Client: The target is a coiled coil domain-containing protein from Bdellovibrio: MKQILLSILLCFSLTAFATTKEEVQQKTSEAASAAAEYSKEQKEQFQKDMDAKLSSLKQEIADLKKSASEKTGEAQKEMKEKIKSLEAQQAELKKDLARLKKSSGKAWTEMKAGMSKAWDVLSQSYAKAKEEFKESK

The starting nanobody is: EVQLVESGGGLVQPGRSLTLSCAASGFAFFMGISGWYRQAPGKQRELVAAIDNGRTNYADSVKGRFTISRDNAKNSIYLQMNSLRPEDTALYYCAANYYFFSGGYDYWGQGTQVTVSS

Folding the sequences together gives this model.
Amino acid sequence: MKQILLSILLCFSLTAFATTKEEVQQKTSEAASAAAEYSKEQKEQFQKDMDAKLSSLKQEIADLKKSASEKTGEAQKEMKEKIKSLEAQQAELKKDLARLKKSSGKAWTEMKAGMSKAWDVLSQSYAKAKEEFKESK
Amino acid sequence: EVQLVESGGGLVQPGRSLTLSCAASGFAFFMGISGWYRQAPGKQRELVAAIDNGRTNYADSVKGRFTISRDNAKNSIYLQMNSLRPEDTALYYCAANYYFFSGGYDYWGQGTQVTVSS
Repeated sequence: MKQILLSILLCFSLTAFATTKEEVQQKTSEAASAAAEYSKEQKEQFQKDMDAKLSSLKQEIADLKKSASEKTGEAQKEMKEKIKSLEAQQAELKKDLARLKKSSGKAWTEMKAGMSKAWDVLSQSYAKAKEEFKESK
Repeated sequence: EVQLVESGGGLVQPGRSLTLSCAASGFAFFMGISGWYRQAPGKQRELVAAIDNGRTNYADSVKGRFTISRDNAKNSIYLQMNSLRPEDTALYYCAANYYFFSGGYDYWGQGTQVTVSS
């Protein structure tokens, strides 16, 4: 029974276990759970963090692009298609960040949540692509 | 497939230092959250230190003695452990997850043993 749960379902059920609450929640005492608004400092920190993450990812994608230019044939074509997709996703998230910076209140909170999810999906895609391009064949 | 591999554990005398390392494959540390946990015999696993995009957090018992860091080029995180005490003896685990599932950690290494004894 133990761990199946989808963790389980409730995502945050795990804080009882593996992490300190300050870290994984990254919130001040959880005043942010529903109706609470993020402070100005919290908003600026998230935006700054996301800027840094997007810049780092842009550089990593550029490095993948160099690697792709060293391949030939079908491997190169496949790499280029995946890189183009990663570039598009990174660029779209950067546009979303610009919109986030102009938003406030509940809209900001919802956009931040959407951007966090998009980032994690992009993270998975990038990591998978990097492993596939690196593996021999 | 995500793999986290710890190294650097060993037997040391009280007051000495060790550096633990964790290298990842299939996961990029700069894009998620990660940290170090430890489990002493007969005890529950507890957080030691965690890092997210440059921000760090530490268990009270290790503040001022341990430092977590990340090297994005090597895709690794580290735990510098200074002024080690017998109560720091434990199996130390590297753990990581993607950002928006931040209720816990889904990826774990096998652990590296740290023993602090005369």

Where do they meet?

Consultant: On a helical surface of the target. All structures and binding outcomes here are computational estimates, not measurements. Numbering is sequential along each chain, with no antibody scheme.

In the binder's CDR1 loop, Phe30 lies against target Ser56, Leu57 and Glu60, and Met31 against Leu57, Trp119, Ser123 and Tyr126. In CDR2, Asn53 and Arg55 engage target Asp49. In CDR3, Tyr98 rests on target Asp120, Ser123 and Gln124, and Phe100 on Ser116. This design is our initial reference, meaning the best so far.

Client: Is the first trial, p.Tyr98Phe + p.Tyr105Glu, a gain, a loss or neutral for binding?

Consultant: A predicted loss. Tyr98 gives up its hydroxyl, while CDR3 position 105, which has no stable target contact, becomes acidic. The variant cannot be placed reliably, so contacts offer no explanation.

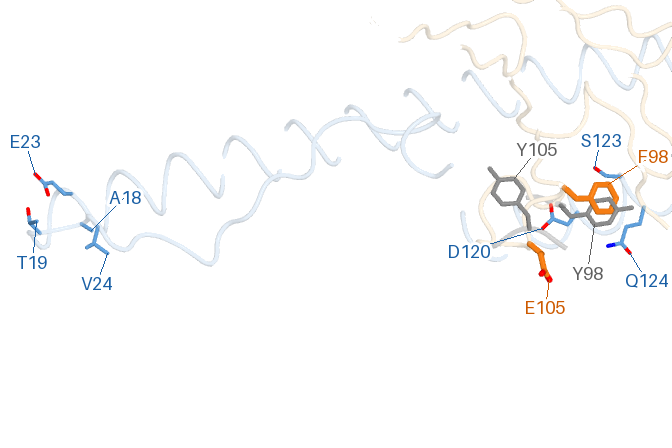
The mutations p.Tyr98Phe + p.Tyr105Glu, with old side chains gray, new ones orange and target residues blue, including Asp120, Ser123 and Gln124. Only one of the repeated predictions is pictured each time, with dashes for its possible hydrogen bonds; only those that persist from model to model count as bonds in the text.

Client: How would p.Gly32Asp + p.Arg55Tyr + p.Tyr98Ser change engagement?

Consultant: It is expected to weaken it, and no dependable pose emerges. The binder loses the charge that pairs with target Asp49 and the ring at 98, and gains an acid near target Lys53. Any of these could contribute.

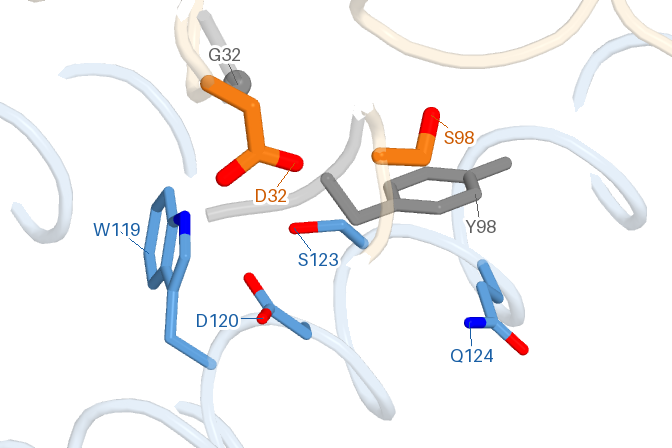
The mutations p.Tyr98Ser + p.Gly32Asp, laid onto the reference pose by target Trp119, Asp120, Ser123 and Gln124.

Client: What's the verdict on p.Tyr99Phe + p.Gly103Glu?

Consultant: Indifferent: no real change in predicted binding, so the reference stays. The pose shifts, but either ring at CDR3 position 99 only grazes target Asp120, and neither residue at 103 holds a contact.

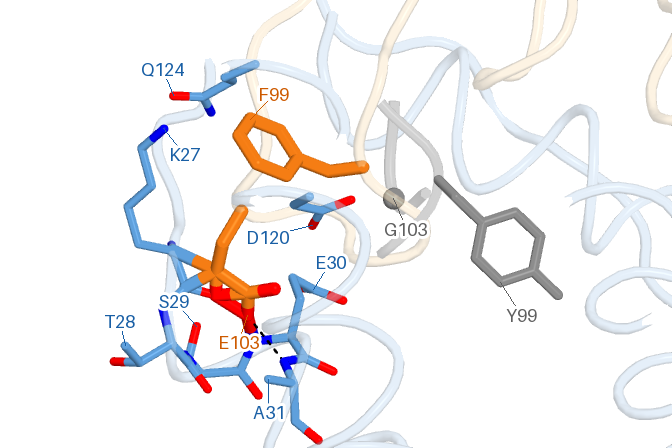
The mutations p.Tyr99Phe + p.Gly103Glu, with the old binder laid onto the new pose and target Asp120 and Gln124 drawn.

Client: How would you label p.Phe101Asp?

Consultant: A predicted gain, and the new reference. In CDR3, Phe101 hardly reaches target Asp120, whereas Asp101 hydrogen-bonds to it through its own backbone in a shifted pose. Two acids would normally repel, so the benefit may come from how the loop sits.

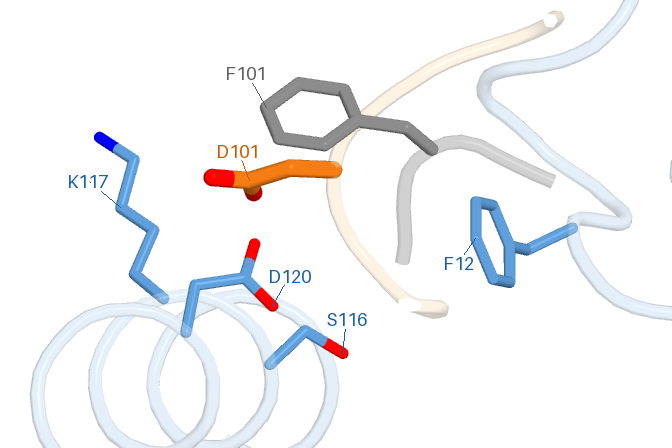
The mutation p.Phe101Asp with target Ser116, Lys117 and Asp120.

Client: What does p.Phe30Val + p.Tyr99Gly do to engagement?

Consultant: It strengthens it greatly in the model, and both mutations carry forward. Beforehand, Phe30 contacts target Ser56, Leu57, Glu60 and Tyr126, with a backbone hydrogen bond to Lys53; Val30 keeps only Glu60. Gly99 gives up tyrosine's packing against target Lys53, while binder Phe100 gains contact with target Asp49. Shedding two bulky rings may let the loops settle better, though their contributions cannot be separated.

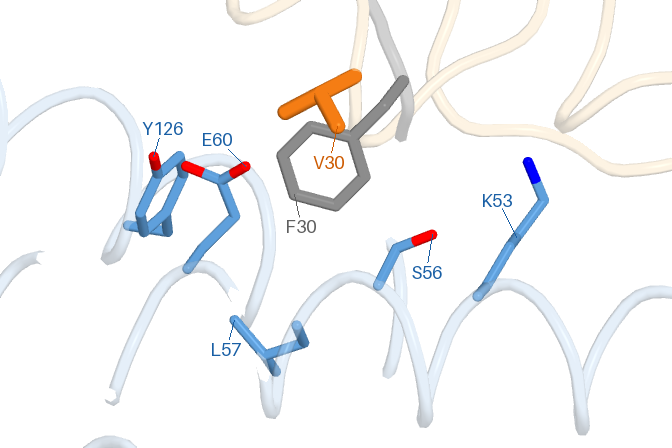
The mutation p.Phe30Val with target Lys53, Ser56, Leu57, Glu60 and Tyr126.

Client: Your verdict on p.Gly32Ser + p.Tyr98Phe + p.Asp101Phe?

Consultant: Unfavorable: much weaker predicted binding, with no trustworthy pose. In the current reference, Asp101 forms a salt bridge with target Lys112, which phenylalanine cannot do. The missing hydroxyl at 98 and the added side chain at 32 may also matter.

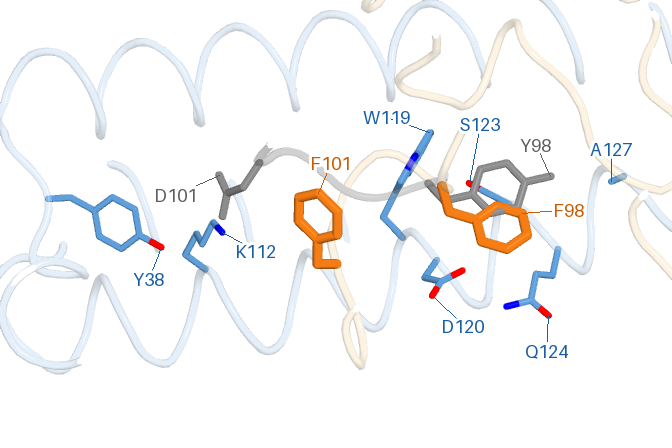
The mutations p.Tyr98Phe + p.Asp101Phe, laid onto the reference pose by target Lys112, Asp120 and Gln124.

Client: Gain, loss or neutral for p.Met31Leu + p.Gly32Ala + p.Ile33Glu?

Consultant: A computed gain, and all three enter the reference. Leu31 keeps methionine's packing and its backbone hydrogen bond to target Trp119, and adds target Ser56. Ala32 makes a backbone hydrogen bond to target Lys53, which Gly32 only brushes; position 33 stays marginal. As the pose adjusts, binder Asn53 gains hydrogen bonds to the backbone and side chain of target Asp49. Branched leucine plausibly suits its largely hydrophobic patch, but no mutation is isolated here.

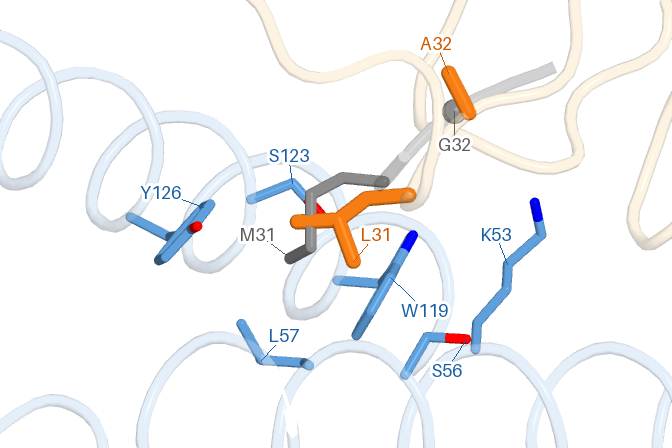
The mutations p.Met31Leu + p.Gly32Ala with target Lys53, Ser56, Leu57, Trp119 and Tyr126.

Client: How would p.Leu31Thr + p.Phe100Lys affect engagement?

Consultant: It is predicted to weaken it sharply. Phe100 by now nestles among target Phe46, Met50, Lys53, Ser116 and Trp119, and Leu31 also leans on Trp119. Making both hydrophobic anchors polar probably undermines that packing, although there is no reliable pose to inspect.

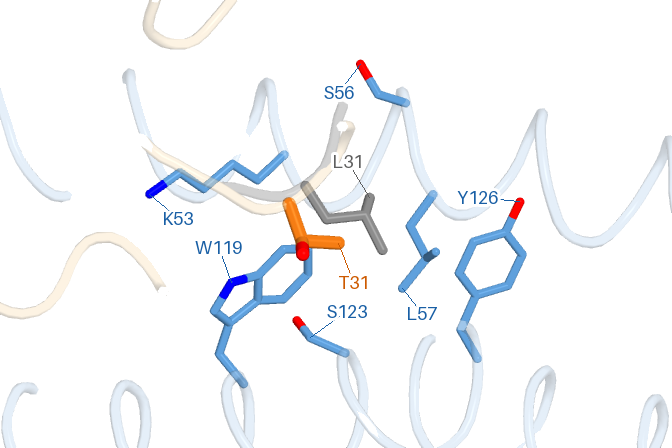
The mutation p.Leu31Thr with target Leu57, Trp119, Ser123 and Tyr126.

Client: What's the verdict on p.Tyr98Phe alone?

Consultant: Strongly unfavorable in the prediction. Phe98 retains the backbone hydrogen bond that Tyr98 makes to target Trp119, but loses the packing against Asp120, Ser123 and Gln124. The pose moves, and binder Leu31 loses its own bond to Trp119. The hydroxyl apparently helps seat the ring on this polar stretch.

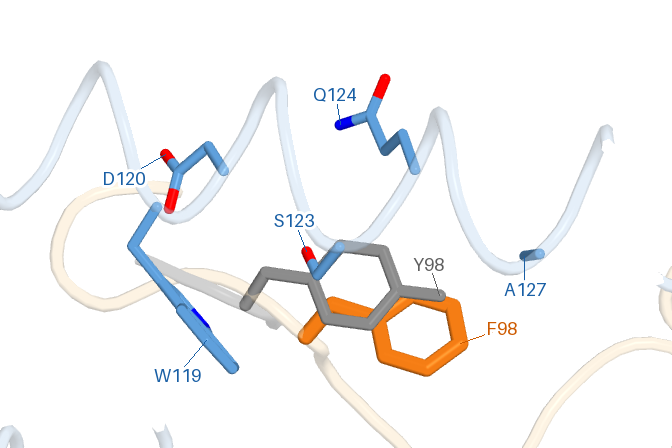
The mutation p.Tyr98Phe with target Trp119, Asp120, Ser123 and Gln124.

Client: Which label fits the p.Glu33Lys + p.Phe100Met trial?

Consultant: Neutral for predicted binding, so neither is kept. Position 33 only skims target Lys53 with either charge. Met100 preserves packing with target Phe46, Met50, Lys53 and Trp119, adds Asp49, and meets Ser116 through a backbone hydrogen bond. A flexible hydrophobic chain seems able to stand in for the ring.

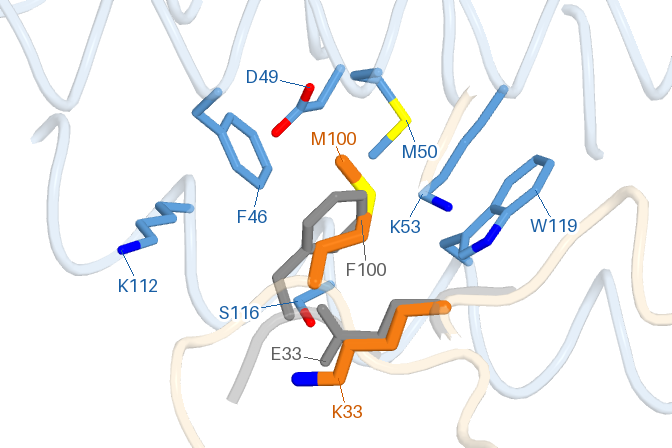
The mutations p.Phe100Met + p.Glu33Lys with target Phe46, Met50, Lys53 and Trp119.

Client: How would p.Tyr98Arg change engagement?

Consultant: It weakens modelled engagement greatly. Arg98 gains a salt bridge to target Asp120 but leaves Ser123. In the altered pose, hydrogen bonds disappear between binder Leu31 and target Trp119, and between binder Asn53 and the target Asp49 side chain. The new charge pair seemingly cannot repay those losses.

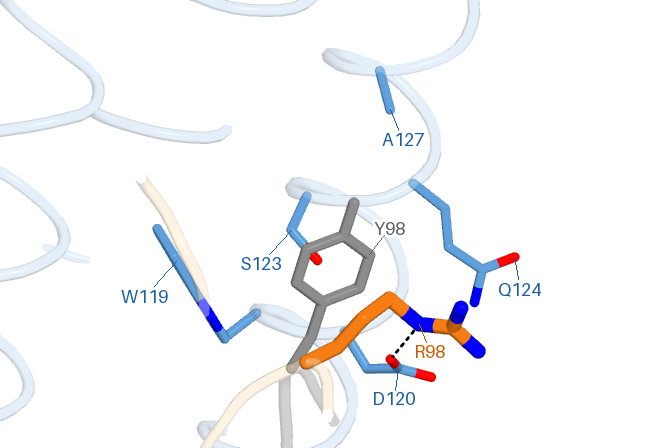
The mutation p.Tyr98Arg with target Trp119, Asp120, Ser123 and Gln124.

Client: And the verdict on p.Gly26Ile?

Consultant: Unfavorable: far weaker computed binding. Gly26, in CDR1, lightly touches target Ala127 and Glu131; Ile26 instead grazes Lys134. The binder shifts, and its Leu31 loses both the hydrogen bond to target Trp119 and the contact with Ser123. Glycine may permit a loop shape that bulky isoleucine disturbs.

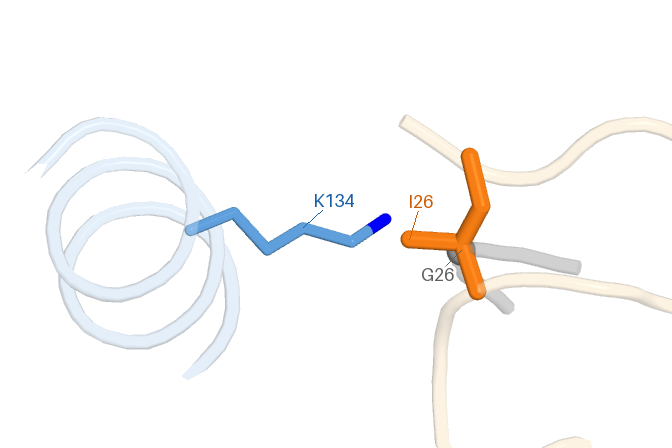
The mutation p.Gly26Ile near target Lys134, with the old binder laid onto the new pose.

Client: Is p.Ala32Ile + p.Asp106Tyr + p.Tyr107Phe a gain, a loss or neutral?

Consultant: A large predicted loss. In the reference, Ala32 bonds to target Lys53, while in CDR3 Asp106 sits near the like-charged target Asp120 and Tyr107 brushes Gln124. Crowding at 32 might outweigh any relief of repulsion, but without a credible pose the cause remains open.

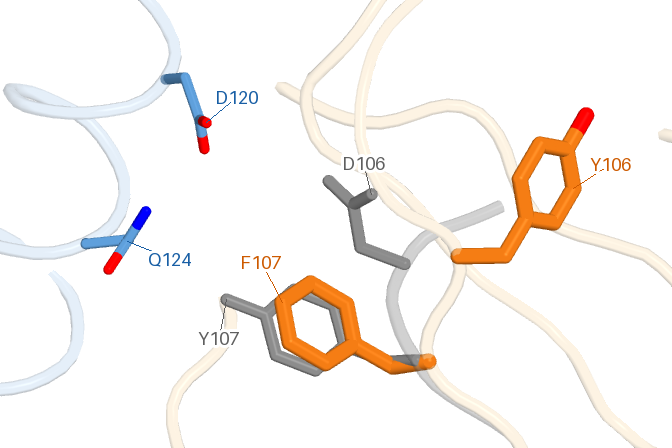
The mutations p.Asp106Tyr + p.Tyr107Phe, laid onto the reference pose by target Asp120 and Gln124.

Client: What would p.Tyr98Asn do to engagement?

Consultant: Weaken it severely, by prediction. Asn98 still meets target Trp119 and Asp120 but no longer covers Ser123 or Gln124. The pose changes, breaking hydrogen bonds from binder Leu31 to target Trp119 and from binder Asn53 to target Asp49. Taken with phenylalanine and arginine, this suggests the position needs both a ring and a polar tip.

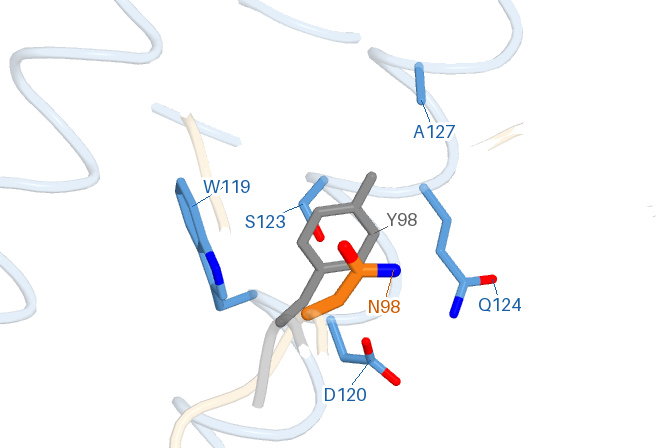
The mutation p.Tyr98Asn with target Trp119, Asp120, Ser123 and Gln124.

Client: What's the verdict on p.Leu31Gly + p.Tyr98Arg?

Consultant: Unfavorable: much weaker expected binding. Gly31 makes a backbone hydrogen bond to target Lys53 but has none of leucine's packing, and Arg98 again misses target Ser123. Binder Ala28 and Val30 pick up contacts without rescuing the design. Arg98 fares badly alone, so glycine's share is uncertain.

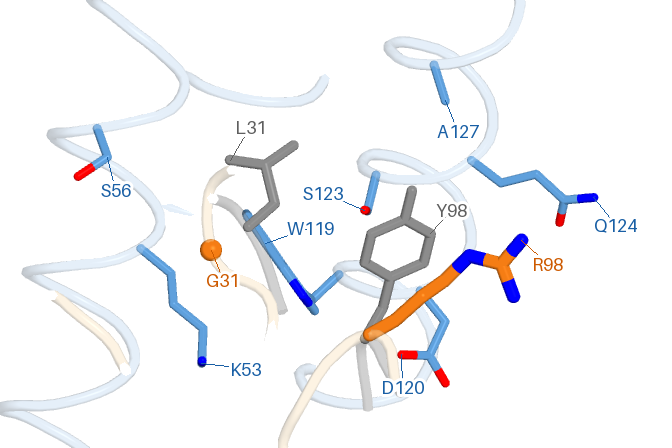
The mutations p.Leu31Gly + p.Tyr98Arg with target Lys53, Trp119, Asp120 and Ser123.

Client: How would you label p.Asn53Lys?

Consultant: A predicted loss. The binder's new lysine forfeits asparagine's hydrogen bonds to target Asp49 and lies against target Ala52 and the target's own Lys53. Lost bonds and neighboring positive charges probably both count against it.

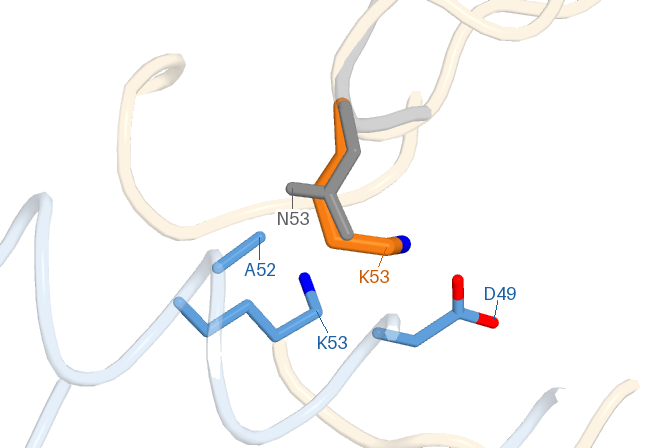
The binder mutation p.Asn53Lys with target Asp49, Ala52 and Lys53.

Client: Which design comes out best overall?

Consultant: The one carrying p.Phe30Val + p.Met31Leu + p.Gly32Ala + p.Ile33Glu + p.Tyr99Gly + p.Phe101Asp. It is predicted to bind far better than the start, with a confidently modelled interface.

Its sequence is: EVQLVESGGGLVQPGRSLTLSCAASGFAFVLAESGWYRQAPGKQRELVAAIDNGRTNYADSVKGRFTISRDNAKNSIYLQMNSLRPEDTALYYCAANYGFDSGGYDYWGQGTQVTVSS

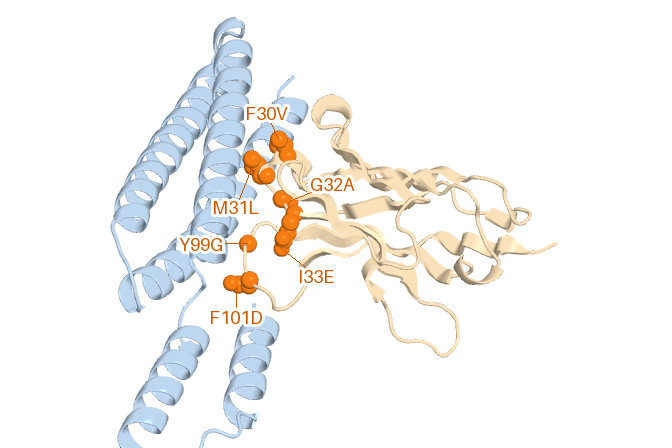
The whole final complex, with the target pale blue, the binder pale orange and side chains that differ from the start as orange spheres.

Client: So what does this target want from a binder?

Consultant: Most clearly, the predictions favor tyrosine at binder position 98, across target Asp120, Ser123 and Gln124. They also favor hydrophobic anchors around target Trp119: leucine at 31, and phenylalanine or perhaps methionine at 100. Target Asp49 is served by hydrogen bonds from binder Asn53 and a salt bridge from Arg55, and target Lys53 by the backbone of binder Ala32 and a salt bridge from Asp52.

Around these contacts, the predictions favor glycine at 26, aspartate over phenylalanine at 101 and, on evidence from combined mutations, small residues at 30, 32 and 99. They disfavor making the hydrophobic anchors polar, putting lysine at binder position 53, and trading Tyr98 away, even for a salt bridge.